Client: The site on my target, a family IIIA HAD phosphatase from Pseudomonadota, mixes greasy helical side chains with loops and acidic residues. How can a nanobody cover the nonpolar surface without stranding polar groups away from water?

Target: MMSALLRFVGIRPTVAPTFARESLPATQRATRWALQRAPRGPVLMLDIDGVLHPGQSGTLIYLPLLETWLRTHPDVDVVISSNWRETHTLDELRNFFSIELRERVIGCTPVLPDCTRLDEILCVVREYGVTQWAALDDRVQEFPDTRRLVATEYLDGLTGESLLQLTRVMWAAP

Starting nanobody: QVQLQESGGGLVQAGGSLRLSCAASGSVTSKDAMGWYRQAPGKQREFVAISLGDVTLYAGSVKGRFTISRDNAKNTVYLQMNSLEPEDTAVYYCNVITRTGQYWGQGTQVTVSA

Modelled complex:
């Protein structure tokens, strides 16, 4: 319980990449954000609440289903787009995953005040030149462009249909 | 609450086939995940196959040799294992994921002799 109080988010991008100079002051770009490594392949932008469990239950009951999809798509790296990145370090987020999958969780999207979830995702896409990606997320209102969104229902979370759509969207032609 | 009963394990020569069954009792629907994991001696439990609605997924090591199928009227999942290799020797566990929990069977031994 007490561990759920305000925690410093220990996700440690060391330096904001140059992508931020068009939307942020240079000093913020220099100190703010980066992935732990560049993506090696397609990127899954992963929400947690309303995706890996119903609502905000915190159970992660559907994480094994996502892990099964990841095991059958070994080239996909994961970037956490969830609000959980504001209350958990990257190491804490990685530790929820099975050991062999942890290295494929390569970072989090930047936290950008007054921007949509899609804006935060697009910073990753632009900075790292990501050509194939999909977002798995229940917050449709946060995606002014939904072409790369696999939307879940908040109270349901991940379903078999979600996984079918994830495959279709991830490898859809630009 | 879900109870799972596996059957169909046994001893088979390399190149042979076996079919595993897992019957679920309790609240399981076609929207719930049913699948198979295995654990070889001295190794961690590993994913084999899963069926969830229209989705089937396989571990790379078994793809093309194993087939998962499901009879929703009997609440039963099957694993057809063909072209068995000694490396397939393991205890095979039925697994079910519902909205309320994850459930495991007691396991059935599969032994593939050279």
């Amino acid at each position: 319980m007490m561990s759920a109080l305000l925690r410093f988010v220990g996700i440690r991008p060391t330096v904001a990449p140059t992508f931020a100079r068009e939307s942020l002051p240079a000093t913020q770009r220099a100190t703010r954000w980066a992935l732990q490594r560049a993506p090696r392949g397609p990127v899954l932008m992963l929400d947690i609440d309303g995706v890996l469990h119903p609502g905000q239950s915190g159970t992660l009951i559907y994480l094994p289903l996502l892990e099964t999809w990841l095991r059958t798509h070994p080239d996909v790296d994961v970037v956490i787009s969830s609000n959980w990145r504001e209350t958990h370090t990257l190491d804490e987020l990685r530790n929820f995953f099975s050991i062999e999958l942890r290295e494929r969780v390569i970072g989090c999207t930047p936290v950008l005040p007054d921007c949509t979830r899609l804006d935060e995702i697009l910073c990753v896409v632009r900075e790292y030149g990501v050509t194939q990606w999909a977002a798995l997320d229940d917050r449709v209102q946060e995606f002014p462009d939904t072409r790369r969104l696999v939307a879940t229902e908040y109270l349901d979370g991940l379903t078999g249909e979600s996984l079918l759509q994830l495959t279709r969207v991830m490898w859809a032609a630009p | 609450q879900v109870q799972l009963q596996e059957s169909g394990g046994g001893l088979v020569q390399a190149g042979g086939s076996l079919r595993l069954s897992c019957a679920a009792s309790g609240s399981v629907t076609s929207k719930d995940a049913m699948g198979w994991y295995r654990q070889a001696p001295g190794k961690q439990r590993e994913f084999v196959a899963i069926s969830l609605g229209d989705v089937t997924l396989y571990a790379g090591s078994v793809k093309g040799r194993f087939t998962i199928s499901r009879d929703n009227a009997k609440n039963t999942v099957y694993l057809q294992m063909n072209s068995l290799e000694p490396e397939d020797t393991a205890v095979y566990y039925c697994n079910v994921i519902t909205r309320t929990g994850q459930y495991w069977g007691q396991g059935t031994q599969v032994t593939v002799s050279a």

Consultant: That depends on each side chain's shape and chemistry. All structures and outcomes here are computed, not measured. Each variant is built on and compared with the reference, the best design so far. Numbering is sequential along each chain, with no antibody scheme.

Client: Binder R99, in CDR3, grazes target I61, Y62, L155 and D156. Give me a call on R99->D: keep, cut, or indifferent?

Consultant: Cut; predicted binding worsens sharply, and no reliable pose emerges. Reversing the charge probably sets up repulsion with target D156.

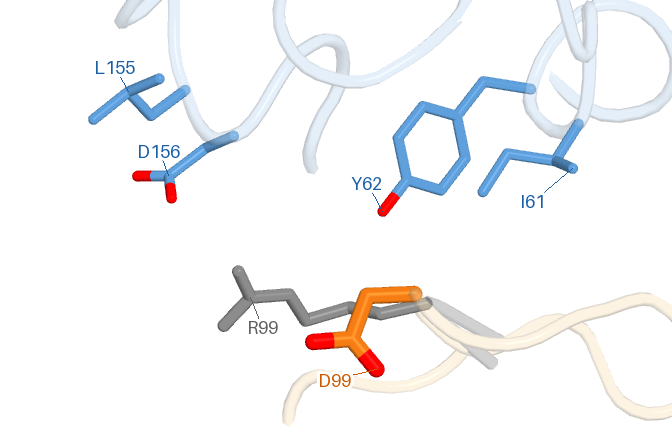
R99->D near target I61, Y62, L155 and D156, with the old side chain gray, the new one orange and target residues blue. These views use one predicted model apiece and draw its polar contacts as dashes; the text counts only contacts that most of the models share.

Client: In CDR2, L57 rests against target T68, W69 and T72, while Y58 brushes T72. Does the L57->F, Y58->N variant retain less affinity than the reference?

Consultant: Yes, it is predicted to retain less. Its placement is uncertain, and either edit could be responsible.

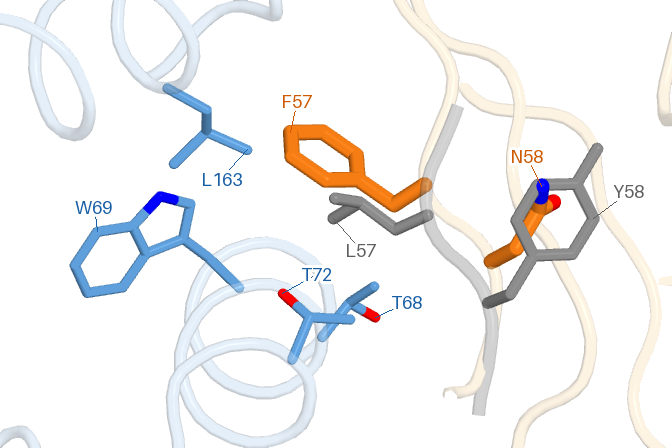
L57->F and Y58->N near target T68, W69, T72 and L163.

Client: CDR3's I97 nestles among target I61, Y62, P64 and L65. Identify the impact of I97->M together with L57->Y.

Consultant: Predicted binding strength decreases greatly, with no dependable pose. Reshaping two nonpolar contacts at once may spoil the fit.

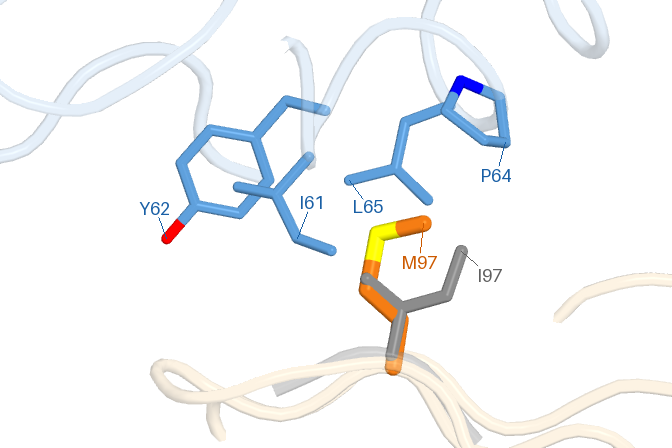
I97->M, overlaid on the reference pose, near target I61, Y62, P64 and L65.

Client: Binder G101 skims target I61. Tell me whether G101->F with I97->V leaves binding better or worse.

Consultant: Much worse in the prediction, and the docking is unclear. Valine may underfill the space at 97, or the added ring may crowd CDR3.

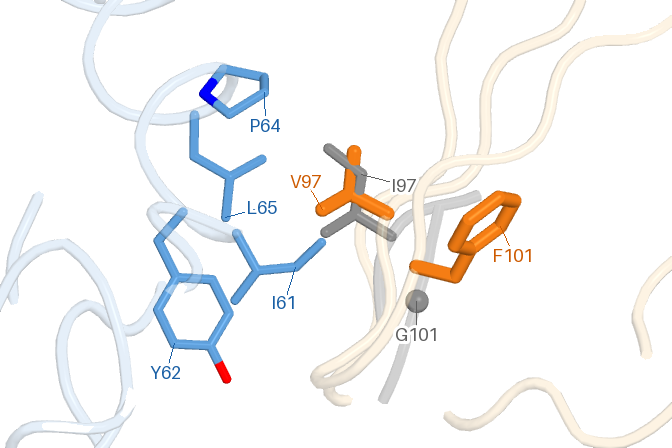
I97->V and G101->F near target I61, Y62, P64 and L65.

Client: At those same positions, is I97->Y with G101->W predicted to strengthen or weaken binding?

Consultant: Predicted to weaken it greatly. No convincing pose appears, perhaps because two large rings are hard to accommodate beside target I61.

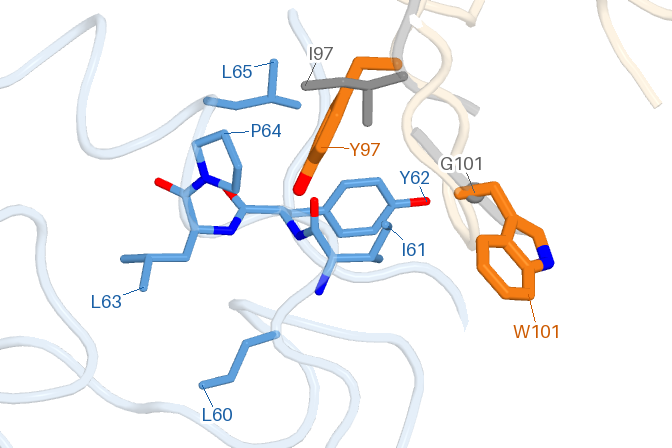
I97->Y and G101->W, overlaid on the reference pose, near target L60 through L65.

Client: CDR2's V55 lies against target G160 and L164. What is your call on V55->H with Y58->K, near target T72?

Consultant: Cut; modelled binding worsens greatly, leaving the pose unresolved. Histidine may fit that helix poorly, though the lysine could also be responsible.

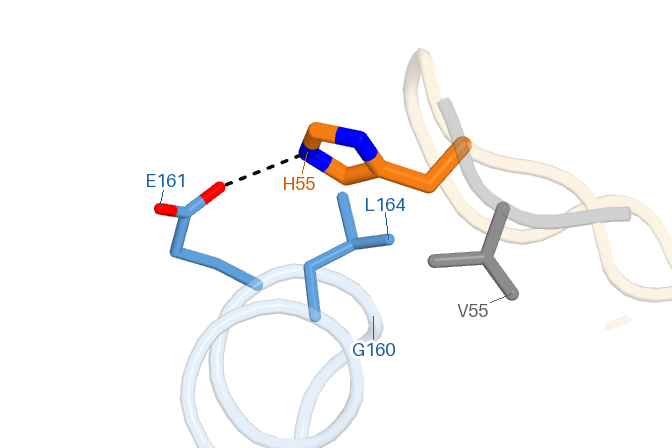
V55->H near target G160, E161 and L164.

Client: CDR2's L52 contacts target L65, T159 and G160, and CDR3's Q102 just reaches target I61 and P64. Does the L52->Q, Q102->V variant retain less affinity?

Consultant: Yes, far less is predicted, without a trustworthy pose. Burying a polar amide against target L65 is a plausible cost, but the edits aren't separated.

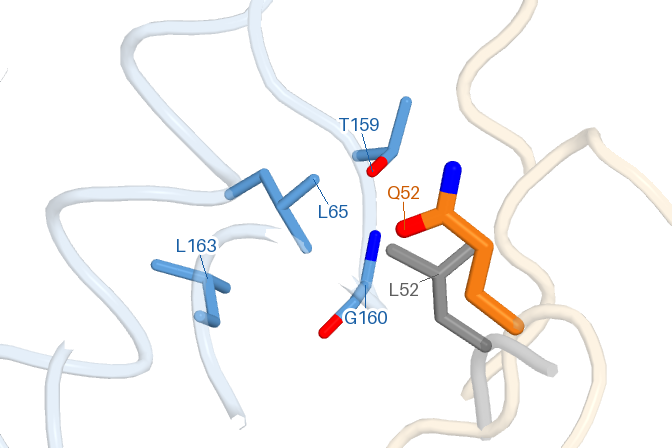
L52->Q near target L65, T159, G160 and L163.

Client: Identify the impact of L52->F with L57->F, replacing the leucines against target L65 and W69 respectively.

Consultant: Predicted binding strength increases greatly, and this becomes the reference. F52 keeps target L65, T159 and G160 and adds L158 and L163. F57 holds target T68 and W69, trading T72 for L163. The pair probably covers more nonpolar surface, though this variant alone can't divide the credit.

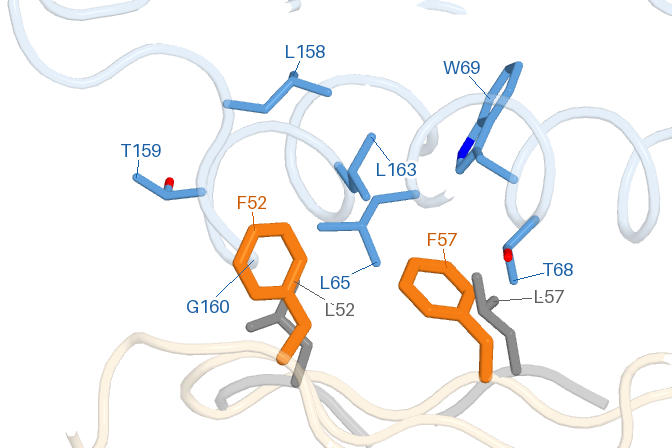
L52->F and L57->F near target L65, T68, W69, L158 and L163.

Client: Binder I97 spans target I61, Y62, P64 and L65. Does I97->F leave binding better or worse?

Consultant: Far worse, as modelled. The ring keeps target P64 and L65 but loses I61 and Y62, suggesting that shape matters more here than greasy bulk.

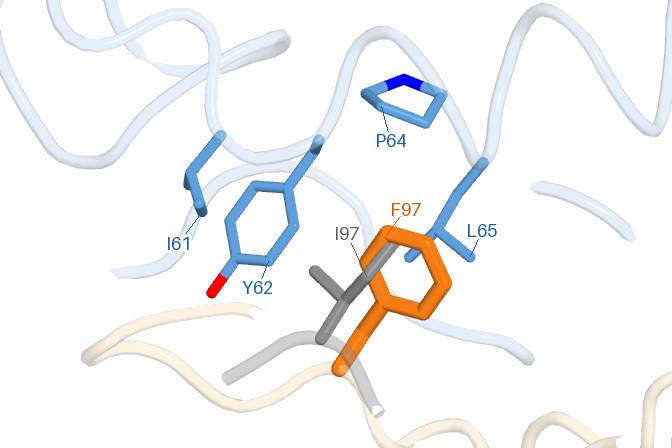
I97->F near target I61, Y62, P64 and L65.

Client: Is V55->L, at the contact with target G160 and L164, predicted to strengthen or weaken binding?

Consultant: Neither; predicted binding stays about the same, so the reference stands. L55 adds target L163, and binder I50 meets target L65. However, binder F57 loses L163, and binder D54 approaches the similarly charged target E161. These changes may cancel.

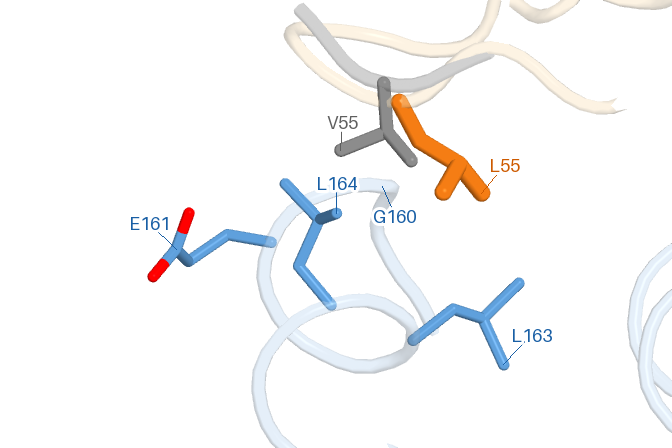
V55->L near target G160, E161, L163 and L164.

Client: Take that same valine and the glycine skimming target I61. V55->T with G101->S: keep, cut, or indifferent?

Consultant: Keep; predicted binding improves, and both enter the reference. T55 gives up target L164 but stays against G160 and hydrogen-bonds to its backbone. Binder I50 gains target L65, while S101 still only skims I61. Threonine's hydroxyl on a valine-sized frame may explain the gain, although serine could contribute.

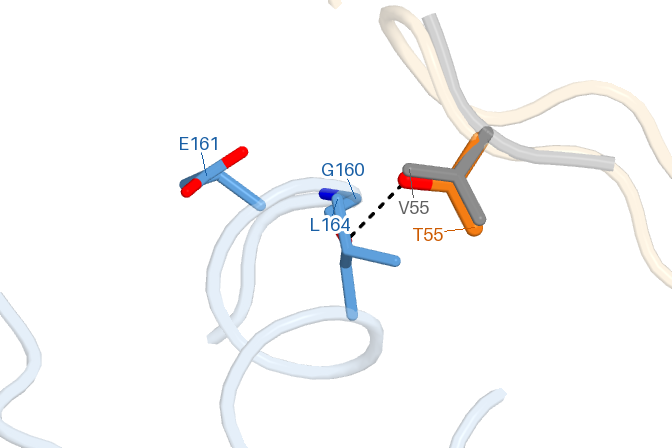
V55->T near target G160, E161 and L164.

Client: Binder I97 and S101 both border target I61. Does the I97->Y, S101->G variant retain less affinity?

Consultant: Yes, much less is expected, and its position is uncertain. Since glycine is tolerated in earlier references, I suspect the tyrosine.

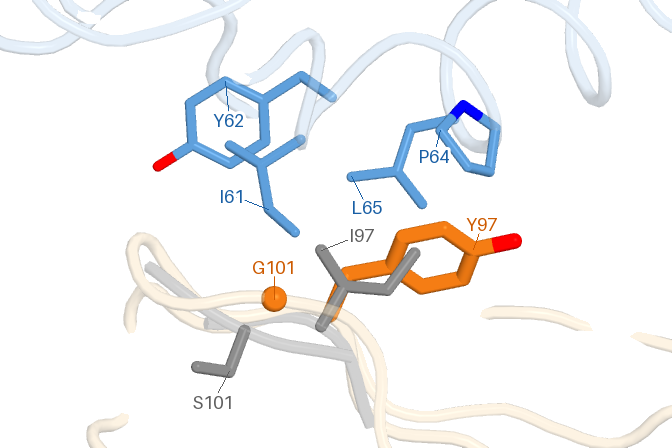
I97->Y and S101->G, overlaid on the reference pose, near target I61, Y62, P64 and L65.

Client: Identify the impact of I97->L, which moves a branch within that patch around target Y62.

Consultant: Computed binding strength decreases sharply. L97 keeps target I61, P64 and L65 but loses Y62, and binder F52 loses target L163. With size unchanged, isoleucine's particular shape seems to matter.

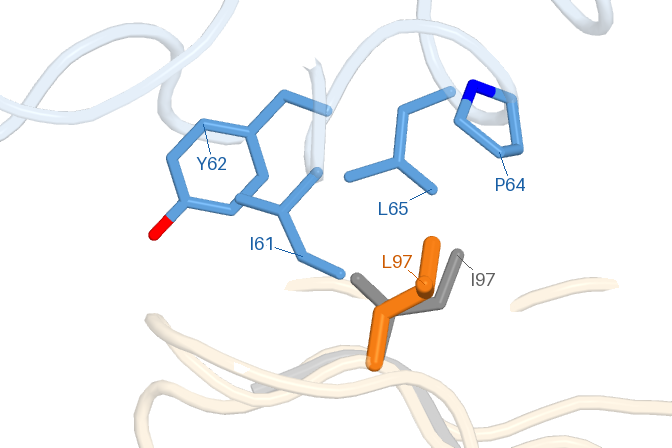
I97->L near target I61, Y62, P64 and L65.

Client: Binder F57 leans on target T68, W69 and L163. Tell me whether F57->L leaves binding better or worse.

Consultant: Better by prediction, making this the reference. L57 keeps target T68 and W69, and binder T55 gains a hydrogen bond to the backbone of target L164, although binder D54 nears target E161. The smaller residue may let CDR2 settle. This suggests F52 drives the earlier paired gain.

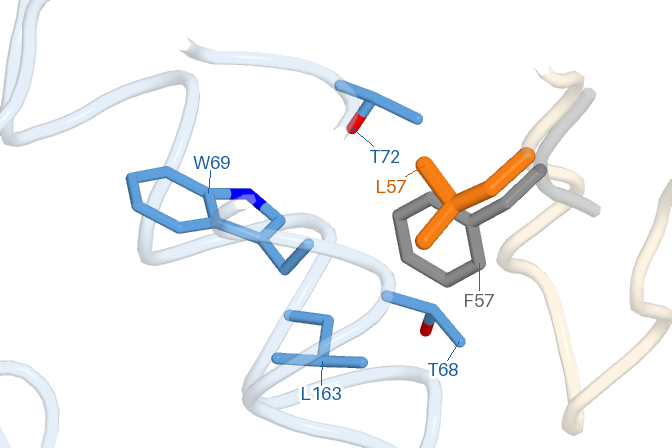
F57->L near target T68, W69, T72 and L163.

Client: Binder R99 now touches target P54, hydrogen-bonds to L155's backbone and forms a salt bridge with D156. Binder T98 grazes target I61 and Y62. Is T98->L with R99->Y predicted to strengthen or weaken binding?

Consultant: Predicted to weaken it greatly, with no reliable pose. Tyrosine cannot replace the salt bridge, a likely cost, though leucine may add to it.

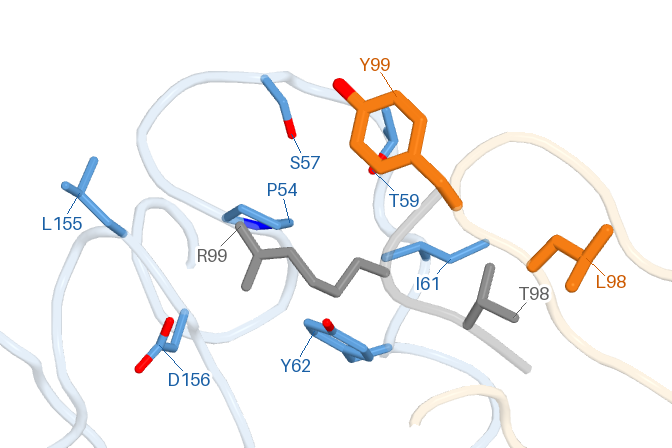
T98->L and R99->Y near target P54, I61, Y62, L155 and D156.

Client: Binder F52 sits among target L65, L158, T159, G160 and L163, sharing L65 with binder I97. Your call on F52->Y with I97->V?

Consultant: Cut; predicted binding worsens severely. The binder shifts, Y52 finds no lasting contact, and V97 holds only target I61 and Y62. A hydroxyl may be unwelcome in that greasy hollow, and valine may lack reach.

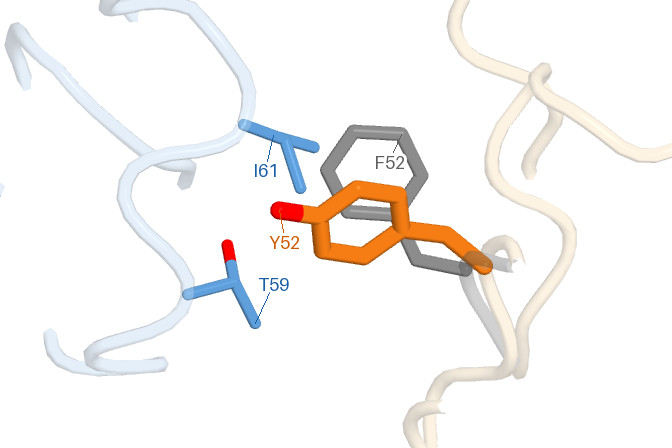
F52->Y near target T59 and I61, with the reference overlaid on the variant's pose.

Client: CDR2's D54 sits close to target E161, both negative. Does D54->F, with F52->L in that hollow, retain less affinity?

Consultant: Yes, it is modelled to retain less. L52 touches only target T159 and G160, F54 finds no stable partner, and binder T55 loses its bond to target L164. Lost packing probably outweighs any relief from repulsion.

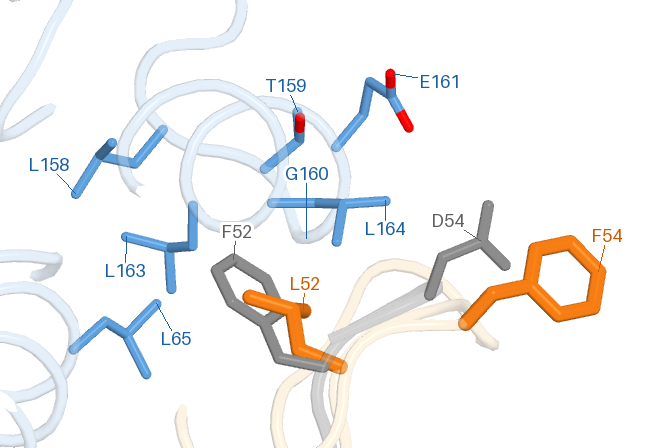
F52->L and D54->F near target L65, L158, G160, E161 and L163.

Client: Binder T55 hydrogen-bonds to the backbone of target G160 and L164, and binder Y58 brushes target T72. Identify the impact of T55->E with Y58->G.

Consultant: Predicted binding strength decreases. E55 touches target G160 and L164 without those bonds and replaces binder D54 as the acid near target E161. G58 still brushes T72. Lost hydrogen bonds and repulsion are plausible causes, and glycine may loosen the backbone.

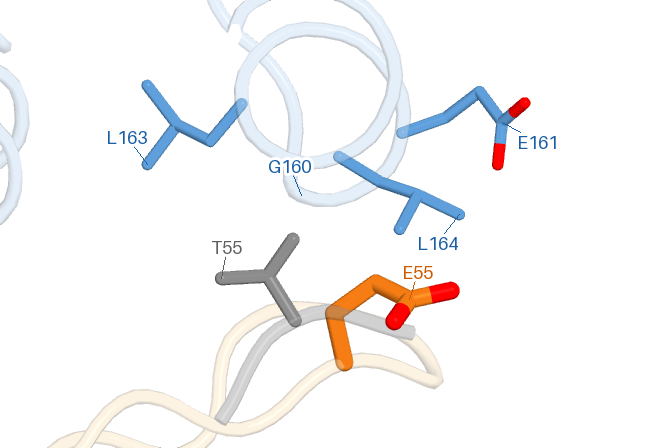
T55->E near target G160, E161, L163 and L164.

Client: Which design comes out best overall?

Consultant: The one carrying L52->F, V55->T and G101->S, with L57 restored. Its modelled interface is confident, and it is predicted to bind far better than the start.

Its sequence: QVQLQESGGGLVQAGGSLRLSCAASGSVTSKDAMGWYRQAPGKQREFVAISFGDTTLYAGSVKGRFTISRDNAKNTVYLQMNSLEPEDTAVYYCNVITRTSQYWGQGTQVTVSA

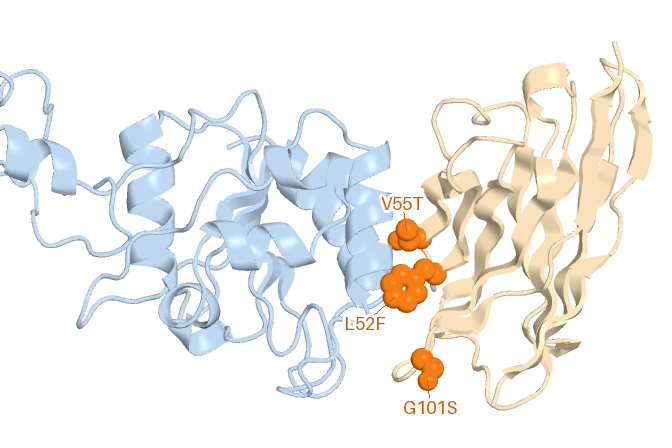
The final complex, with the target pale blue, the binder pale orange and side chains that differ from the start as orange spheres.

Client: So what does this target want from a binder?

Consultant: The predictions favor closely fitted nonpolar contacts supported by polar anchors. On the binder, that means phenylalanine at 52 between target L65, L158 and L163, isoleucine at 97 across target I61, Y62, P64 and L65, and leucine at 57 against target T68 and W69. Binder A33, F47 and I50 add packing. The likely anchors are threonine at 55, bonding to the target's backbone, and arginine at 99, pairing with target D156.

They disfavor reshaping I97 or enlarging L57, and warn against acids at 55 or 99 and polar groups at 52, though the evidence against those at 52 and 55 comes from paired edits.